The binder lays two helices across a sheet of strands on the organic solvent tolerance-like N-terminal domain-containing protein from Oxalobacteraceae, covering a mix of small polar, hydrophobic and charged side chains. All structures and outcomes here, including each mutation's effect, are computed rather than measured.

Target sequence: MRFLLAALALTLPMLASAERADRFQKTVISYDGDMHYDTVKGVSKFSDHVEASKGSLLISSDYLTAAQSPEGDYLYTVTSLKDNVAKFKQKQDSANDKWVNGEGKSIAYREKDDLLTIDDNAKVRIIENGNVTGEATGAKITYDAKTEQIVVKSASDTTGSGKKVRSMLILMPKPAPLKK

Starting binder: SKRIERMREAAAKAKGLKSVEDAFSFLVKKANEIVNAEDEDEGEPTEEELEELIDILNDGVADLWLELNQ

Structure prediction before any mutation:
Amino acid sequence: MRFLLAALALTLPMLASAERADRFQKTVISYDGDMHYDTVKGVSKFSDHVEASKGSLLISSDYLTAAQSPEGDYLYTVTSLKDNVAKFKQKQDSANDKWVNGEGKSIAYREKDDLLTIDDNAKVRIIENGNVTGEATGAKITYDAKTEQIVVKSASDTTGSGKKVRSMLILMPKPAPLKK
Amino acid sequence: SKRIERMREAAAKAKGLKSVEDAFSFLVKKANEIVNAEDEDEGEPTEEELEELIDILNDGVADLWLELNQ
Repeated sequence: MRFLLAALALTLPMLASAERADRFQKTVISYDGDMHYDTVKGVSKFSDHVEASKGSLLISSDYLTAAQSPEGDYLYTVTSLKDNVAKFKQKQDSANDKWVNGEGKSIAYREKDDLLTIDDNAKVRIIENGNVTGEATGAKITYDAKTEQIVVKSASDTTGSGKKVRSMLILMPKPAPLKK
Repeated sequence: SKRIERMREAAAKAKGLKSVEDAFSFLVKKANEIVNAEDEDEGEPTEEELEELIDILNDGVADLWLELNQ
């Protein structure tokens, strides 16, 4: 009897904390170029030094497209095809000062799923207390911000030359606490 | 316009995909192939061509996503 009540109490707080706060926050988009809105599709387009913030999520690129579903949630697609890269950073809920930084040619953010997909030439870093503790690279990376899971996908050939793009994971030992 | 035609063909093929993530990856790959094609005796893409390629890419992803979320 007492063990069942204790188990129930432990499960309720975990269920209440399953939602990620950033995906429910308002989105603020700043840009230096133009904005176009297709009222038929419900698609907005932004150009030139585009920055989008949504809670702790910050996305930057040369171009951003926002498409709104019939349910009201958004897909954001950001692309940089020149010497620039599309970037994101977001704070993780699981720790006090833990961030995910990502970059690549393009990033898609699915608001409803709190899911980021980076393609091509993808790189993701985990930063804890200002230190890089892990880095993953590959052709494509997905980051599920709800579960804090990173998946690195391979591609057989992105250049057409027969060369393979290899994935890499770098794990850093945590640094010794700094003396003050 | 040859680059744009190839990108529009890629966007048409992407409409047959069943996953937004697959369409995104496919269109990014095709845009990179078109920009970096060595078998064409054309110079680098113009800024206008690069904007149109990005627009077709992003629209292709958005269109499939909107269709799958009906």

## Trial 1

What happens when binder Glu21 goes to Trp and Leu66 to Tyr?

Result: Computed binding drops sharply. Glu21 had formed a salt bridge with target Arg110, while Leu66 only grazed the target. The mutant cannot be placed reliably, and neither mutation can be singled out.

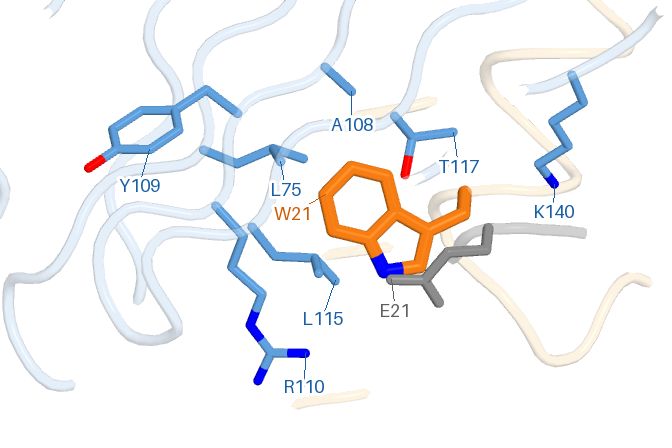
Glu21 to Trp near target Arg110, with the old side chain gray, the new one orange and target residues blue. Only one of the repeated predictions is pictured each time, with dashes for its possible hydrogen bonds; the text goes by what most predictions agree on, which may be fewer bonds.

## Trial 2

How does the binder fare with Asn32 to Gln?

Result: It scores above the start and becomes the best design so far. Asn32 hydrogen-bonded to target Asp120. Gln instead bonds to the backbone of target Ser80 and rests against Leu81 and Lys105, so its extra reach probably helps.

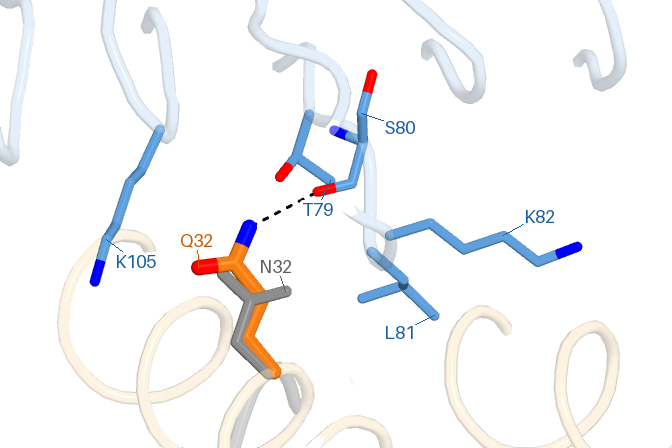
Asn32 to Gln, the old binder overlaid on the new pose, with target Ser80, Leu81 and Lys105.

## Trial 3

What follows from binder Leu53 to Phe and Asp59 to Lys?

Result: The pair is predicted to be severely damaging. Phe53 hardly reaches the target. Position 59 loses its salt bridge with target Lys45 and puts a positive charge near target Lys41, making repulsion a plausible cause.

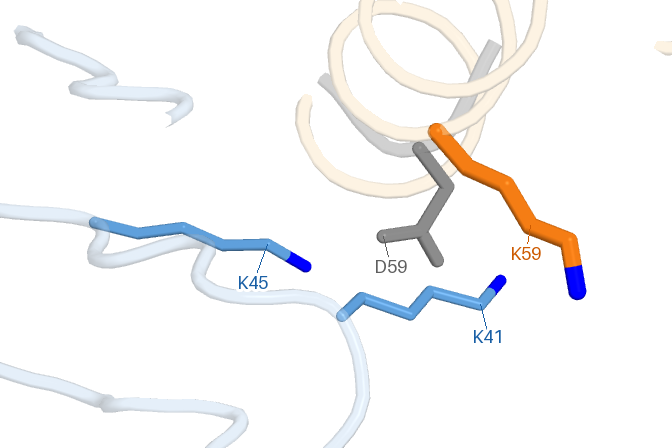
Asp59 to Lys, with target Lys41 and Lys45.

## Trial 4

What does binder Phe24 to Tyr do?

Result: Computed binding goes down. Phe24 lay against target Thr77, Val78, Thr79 and Ser106. Tyr keeps some of this packing and hydrogen-bonds to Thr79 and the Val78 backbone, but binder Lys29 loses a salt bridge with target Asp120. The contacts offer no clear explanation.

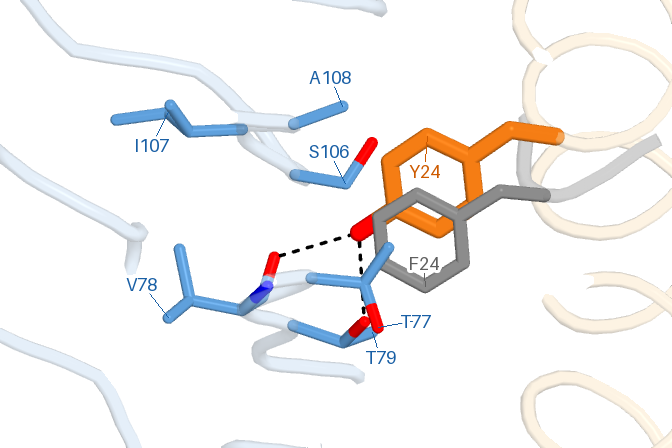
Phe24 to Tyr, with target Thr77, Val78, Thr79 and Ser106.

## Trial 5

What about binder Glu21 to Lys with Phe24 to Ile?

Result: This is expected to reduce affinity. The salt bridge to target Arg110 disappears, Ile24 leaves the ring's former site for target Asp119, and the binder shifts. Either mutation could be responsible.

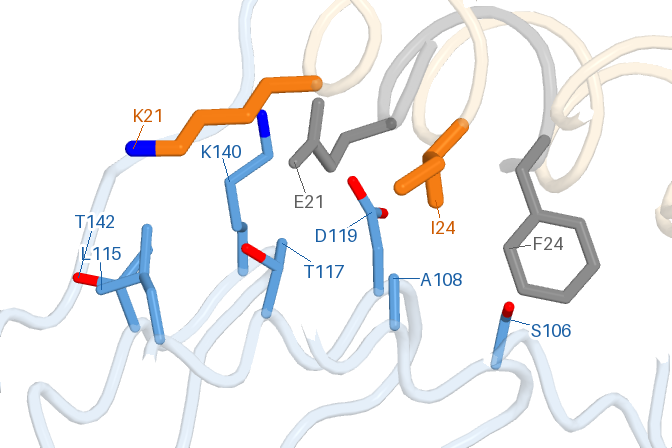
Phe24 to Ile and Glu21 to Lys, with target Thr117, Asp119 and Lys140.

## Trial 6

How does binder Glu21 to Ser compare?

Result: It scores below the best design so far. Short, neutral Ser gives up the salt bridge with target Arg110 and only brushes Thr117 and Lys140, suggesting that the negative charge matters.

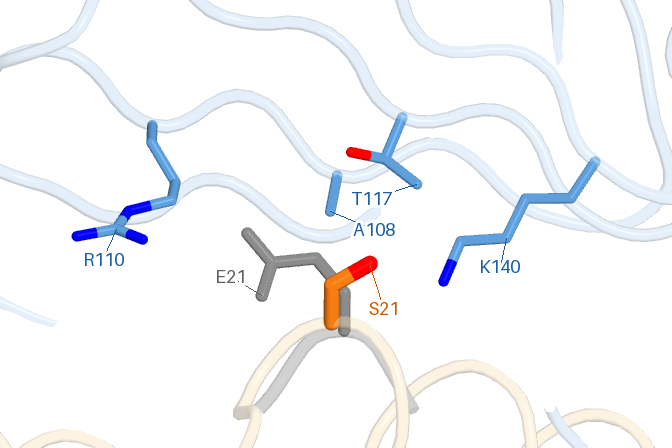
Glu21 to Ser, with target Arg110, Thr117 and Lys140.

## Trial 7

What comes of binder Ser25 to Tyr and Asp55 to Ser?

Result: The pair is predicted to be tolerated, without gain, and is not kept. Tyr25 still bonds to target Asp119, now through its backbone, and spreads across Asp120, Ala139, Lys140 and Ala155. Ser55 reduces a salt bridge with target Lys45 to a hydrogen bond. Gains and losses may cancel.

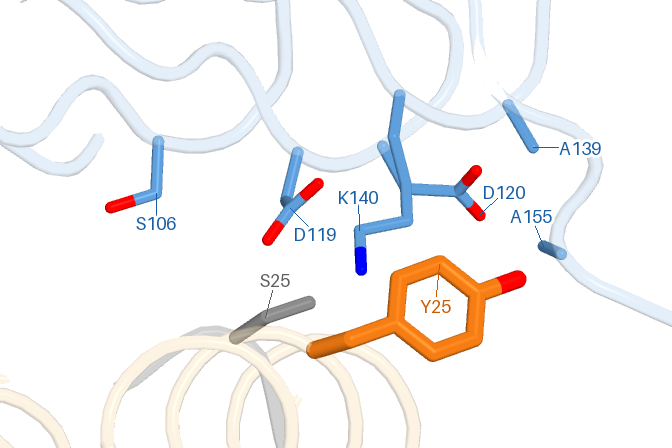
Ser25 to Tyr, with target Asp119, Asp120 and Lys140.

## Trial 8

How do binder Val20 to Arg and Ala62 to Ser perform?

Result: They are computed to be unfavorable. Val20 and Ala62 had packed against target Leu75 and Val43, respectively. Ser62 makes little contact, and Arg20 approaches target Arg110, which may repel it. The binder shifts, breaking its Glu21 salt bridge.

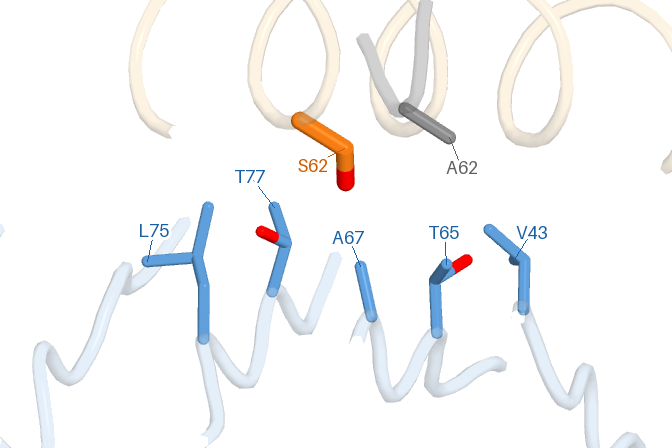
Ala62 to Ser, with target Val43, Thr65, Ala67 and Leu75.

## Trial 9

What is the effect of binder Ser25 to Thr?

Result: Computed binding goes down. Thr meets target Asp119 just as Ser did, so its own contacts don't explain this. Elsewhere, binder Asp22 loses a salt bridge with target Lys140, though that also happened with the tolerated Tyr25 pair.

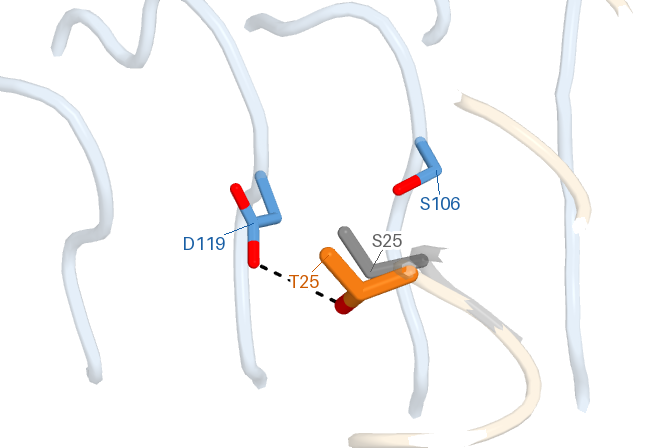
Ser25 to Thr, with target Ser106 and Asp119.

## Trial 10

What if binder Glu21 goes to Asp and Leu50 to Met?

Result: Predicted affinity is about unchanged, and neither mutation is kept. The shorter acid pairs with target Lys140 instead of Arg110, perhaps an adequate substitute. Met50 settles against target Leu81 and Lys82, which Leu only skimmed.

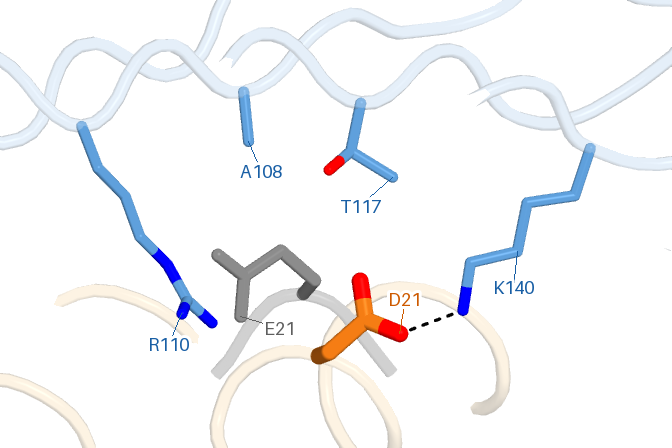
Glu21 to Asp, with target Arg110 and Lys140.

## Trial 11

Where does binder Asn58 to Met lead?

Result: It is predicted to be advantageous and joins Gln32 in the best design so far. Asn58 touched target Lys45 and hydrogen-bonded to Thr65. Met lies across target Tyr63, Thr65 and Thr77, whose ring and methyl groups apparently reward nonpolar packing more than that bond.

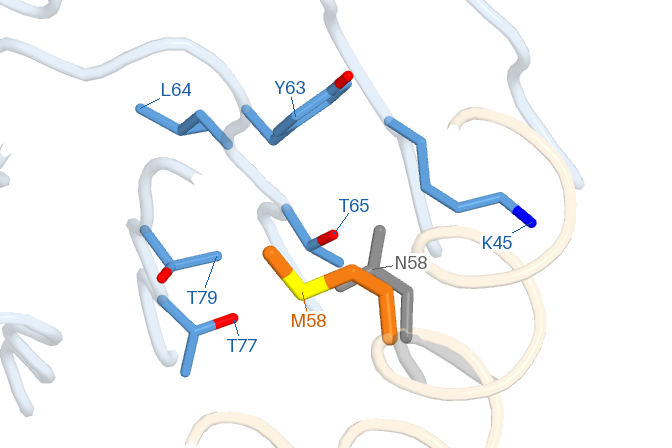
Asn58 to Met, with target Tyr63, Thr65 and Thr77.

## Trial 12

What happens with binder Glu21 to Thr and Phe24 to Gln?

Result: The design scores below the best so far. Gln24 replaces ring packing with hydrogen bonds to target Ser106 and the Thr117 backbone. Thr21 cannot keep the salt bridge with target Arg110, a likely cost given the Ser21 outcome.

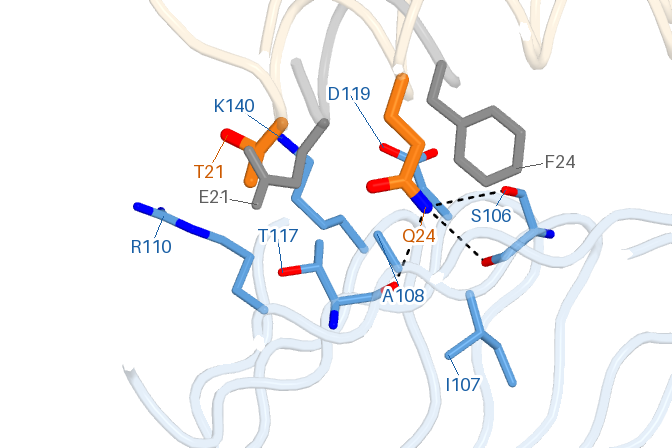
Phe24 to Gln and Glu21 to Thr, with target Ser106, Arg110 and Thr117.

## Trial 13

How does binder Glu21 to Lys fare alone?

Result: It is expected to reduce affinity greatly. Lys rests on target Ala108 and loses the salt bridge with Arg110. The charge reversal probably clashes with this positive patch.

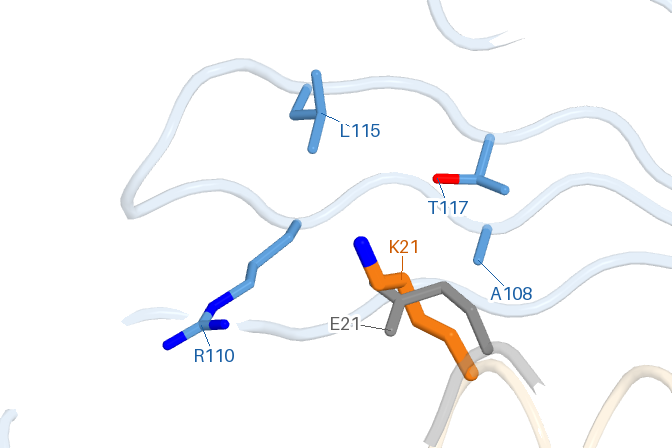
Glu21 to Lys, with target Ala108 and Arg110.

## Trial 14

What do binder Ile54 to Leu and Asp55 to Gln bring?

Result: Together they are computed to be unfavorable. Leu54 contacts target Tyr63 and Leu81 as Ile did, while Gln55 trades the salt bridge with target Lys45 for a hydrogen bond. Ser55 made that trade in a tolerated pair, so the cause is uncertain.

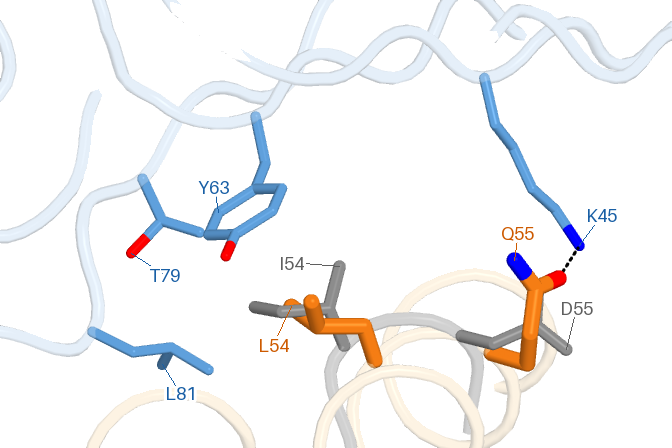
Ile54 to Leu and Asp55 to Gln, with target Lys45, Tyr63 and Leu81.

## Trial 15

What follows from binder Phe24 to Lys and Val35 to Ile?

Result: Computed binding goes up, and both are kept. In place of ring packing, Lys24 forms a salt bridge with target Asp119, bonds to the Ser106 and Thr117 backbones and leans on Ala108. Ile35 packs against target Leu81, which Val scarcely reached. Either or both may provide the gain.

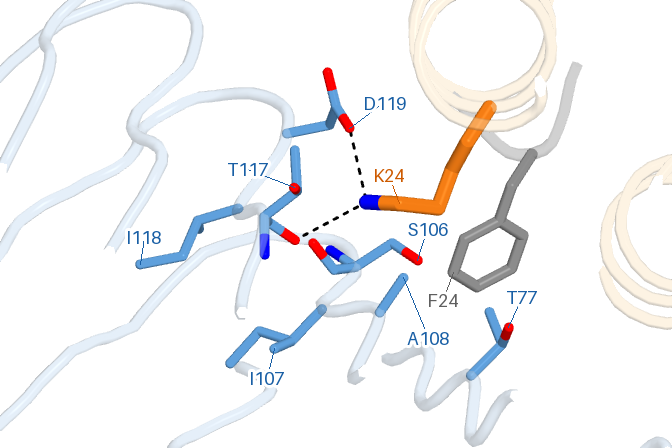
Phe24 to Lys, with target Ser106, Ala108, Thr117 and Asp119.

## What the target wants

The best design overall carries Lys24, Gln32, Ile35 and Met58, and its predicted binding is far above the start's.

Final binder: SKRIERMREAAAKAKGLKSVEDAKSFLVKKAQEIINAEDEDEGEPTEEELEELIDILMDGVADLWLELNQ

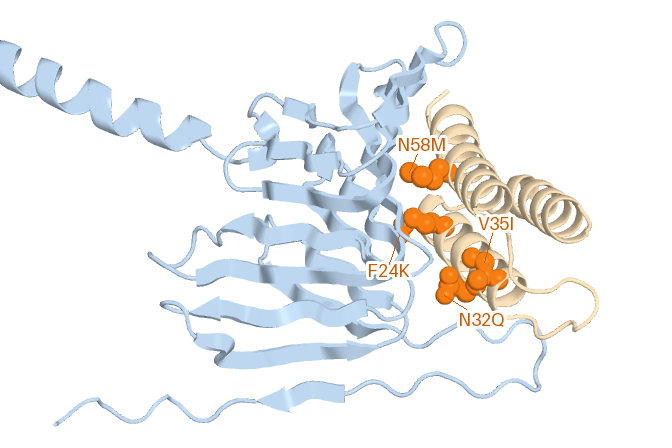
The final complex, target pale blue and binder pale orange, with side chains that differ from the start as orange spheres.

On one binder helix, the predictions favor an acid at 21 to meet target Arg110 or Lys140, Ser over Thr at 25, and Gln at 32 reaching the backbone around target Leu81. They also favor Lys24 beside target Asp119 together with Ile35 against Leu81, though only the pair was tested.

On the other helix, they favor nonpolar Met at 58 over target Tyr63, Thr65 and Thr77, with Ile54 packed alongside. Binder Asp55, Asp59 and Asp63 pair with target Lys45 and Lys41, and binder Trp65 covers target Tyr74 and Leu75, although none of these was varied alone.

The predictions argue against removing the acid at binder position 21, against Tyr at 24 and, most consistently, against placing positive charges near target Arg110, with a similar warning near Lys41.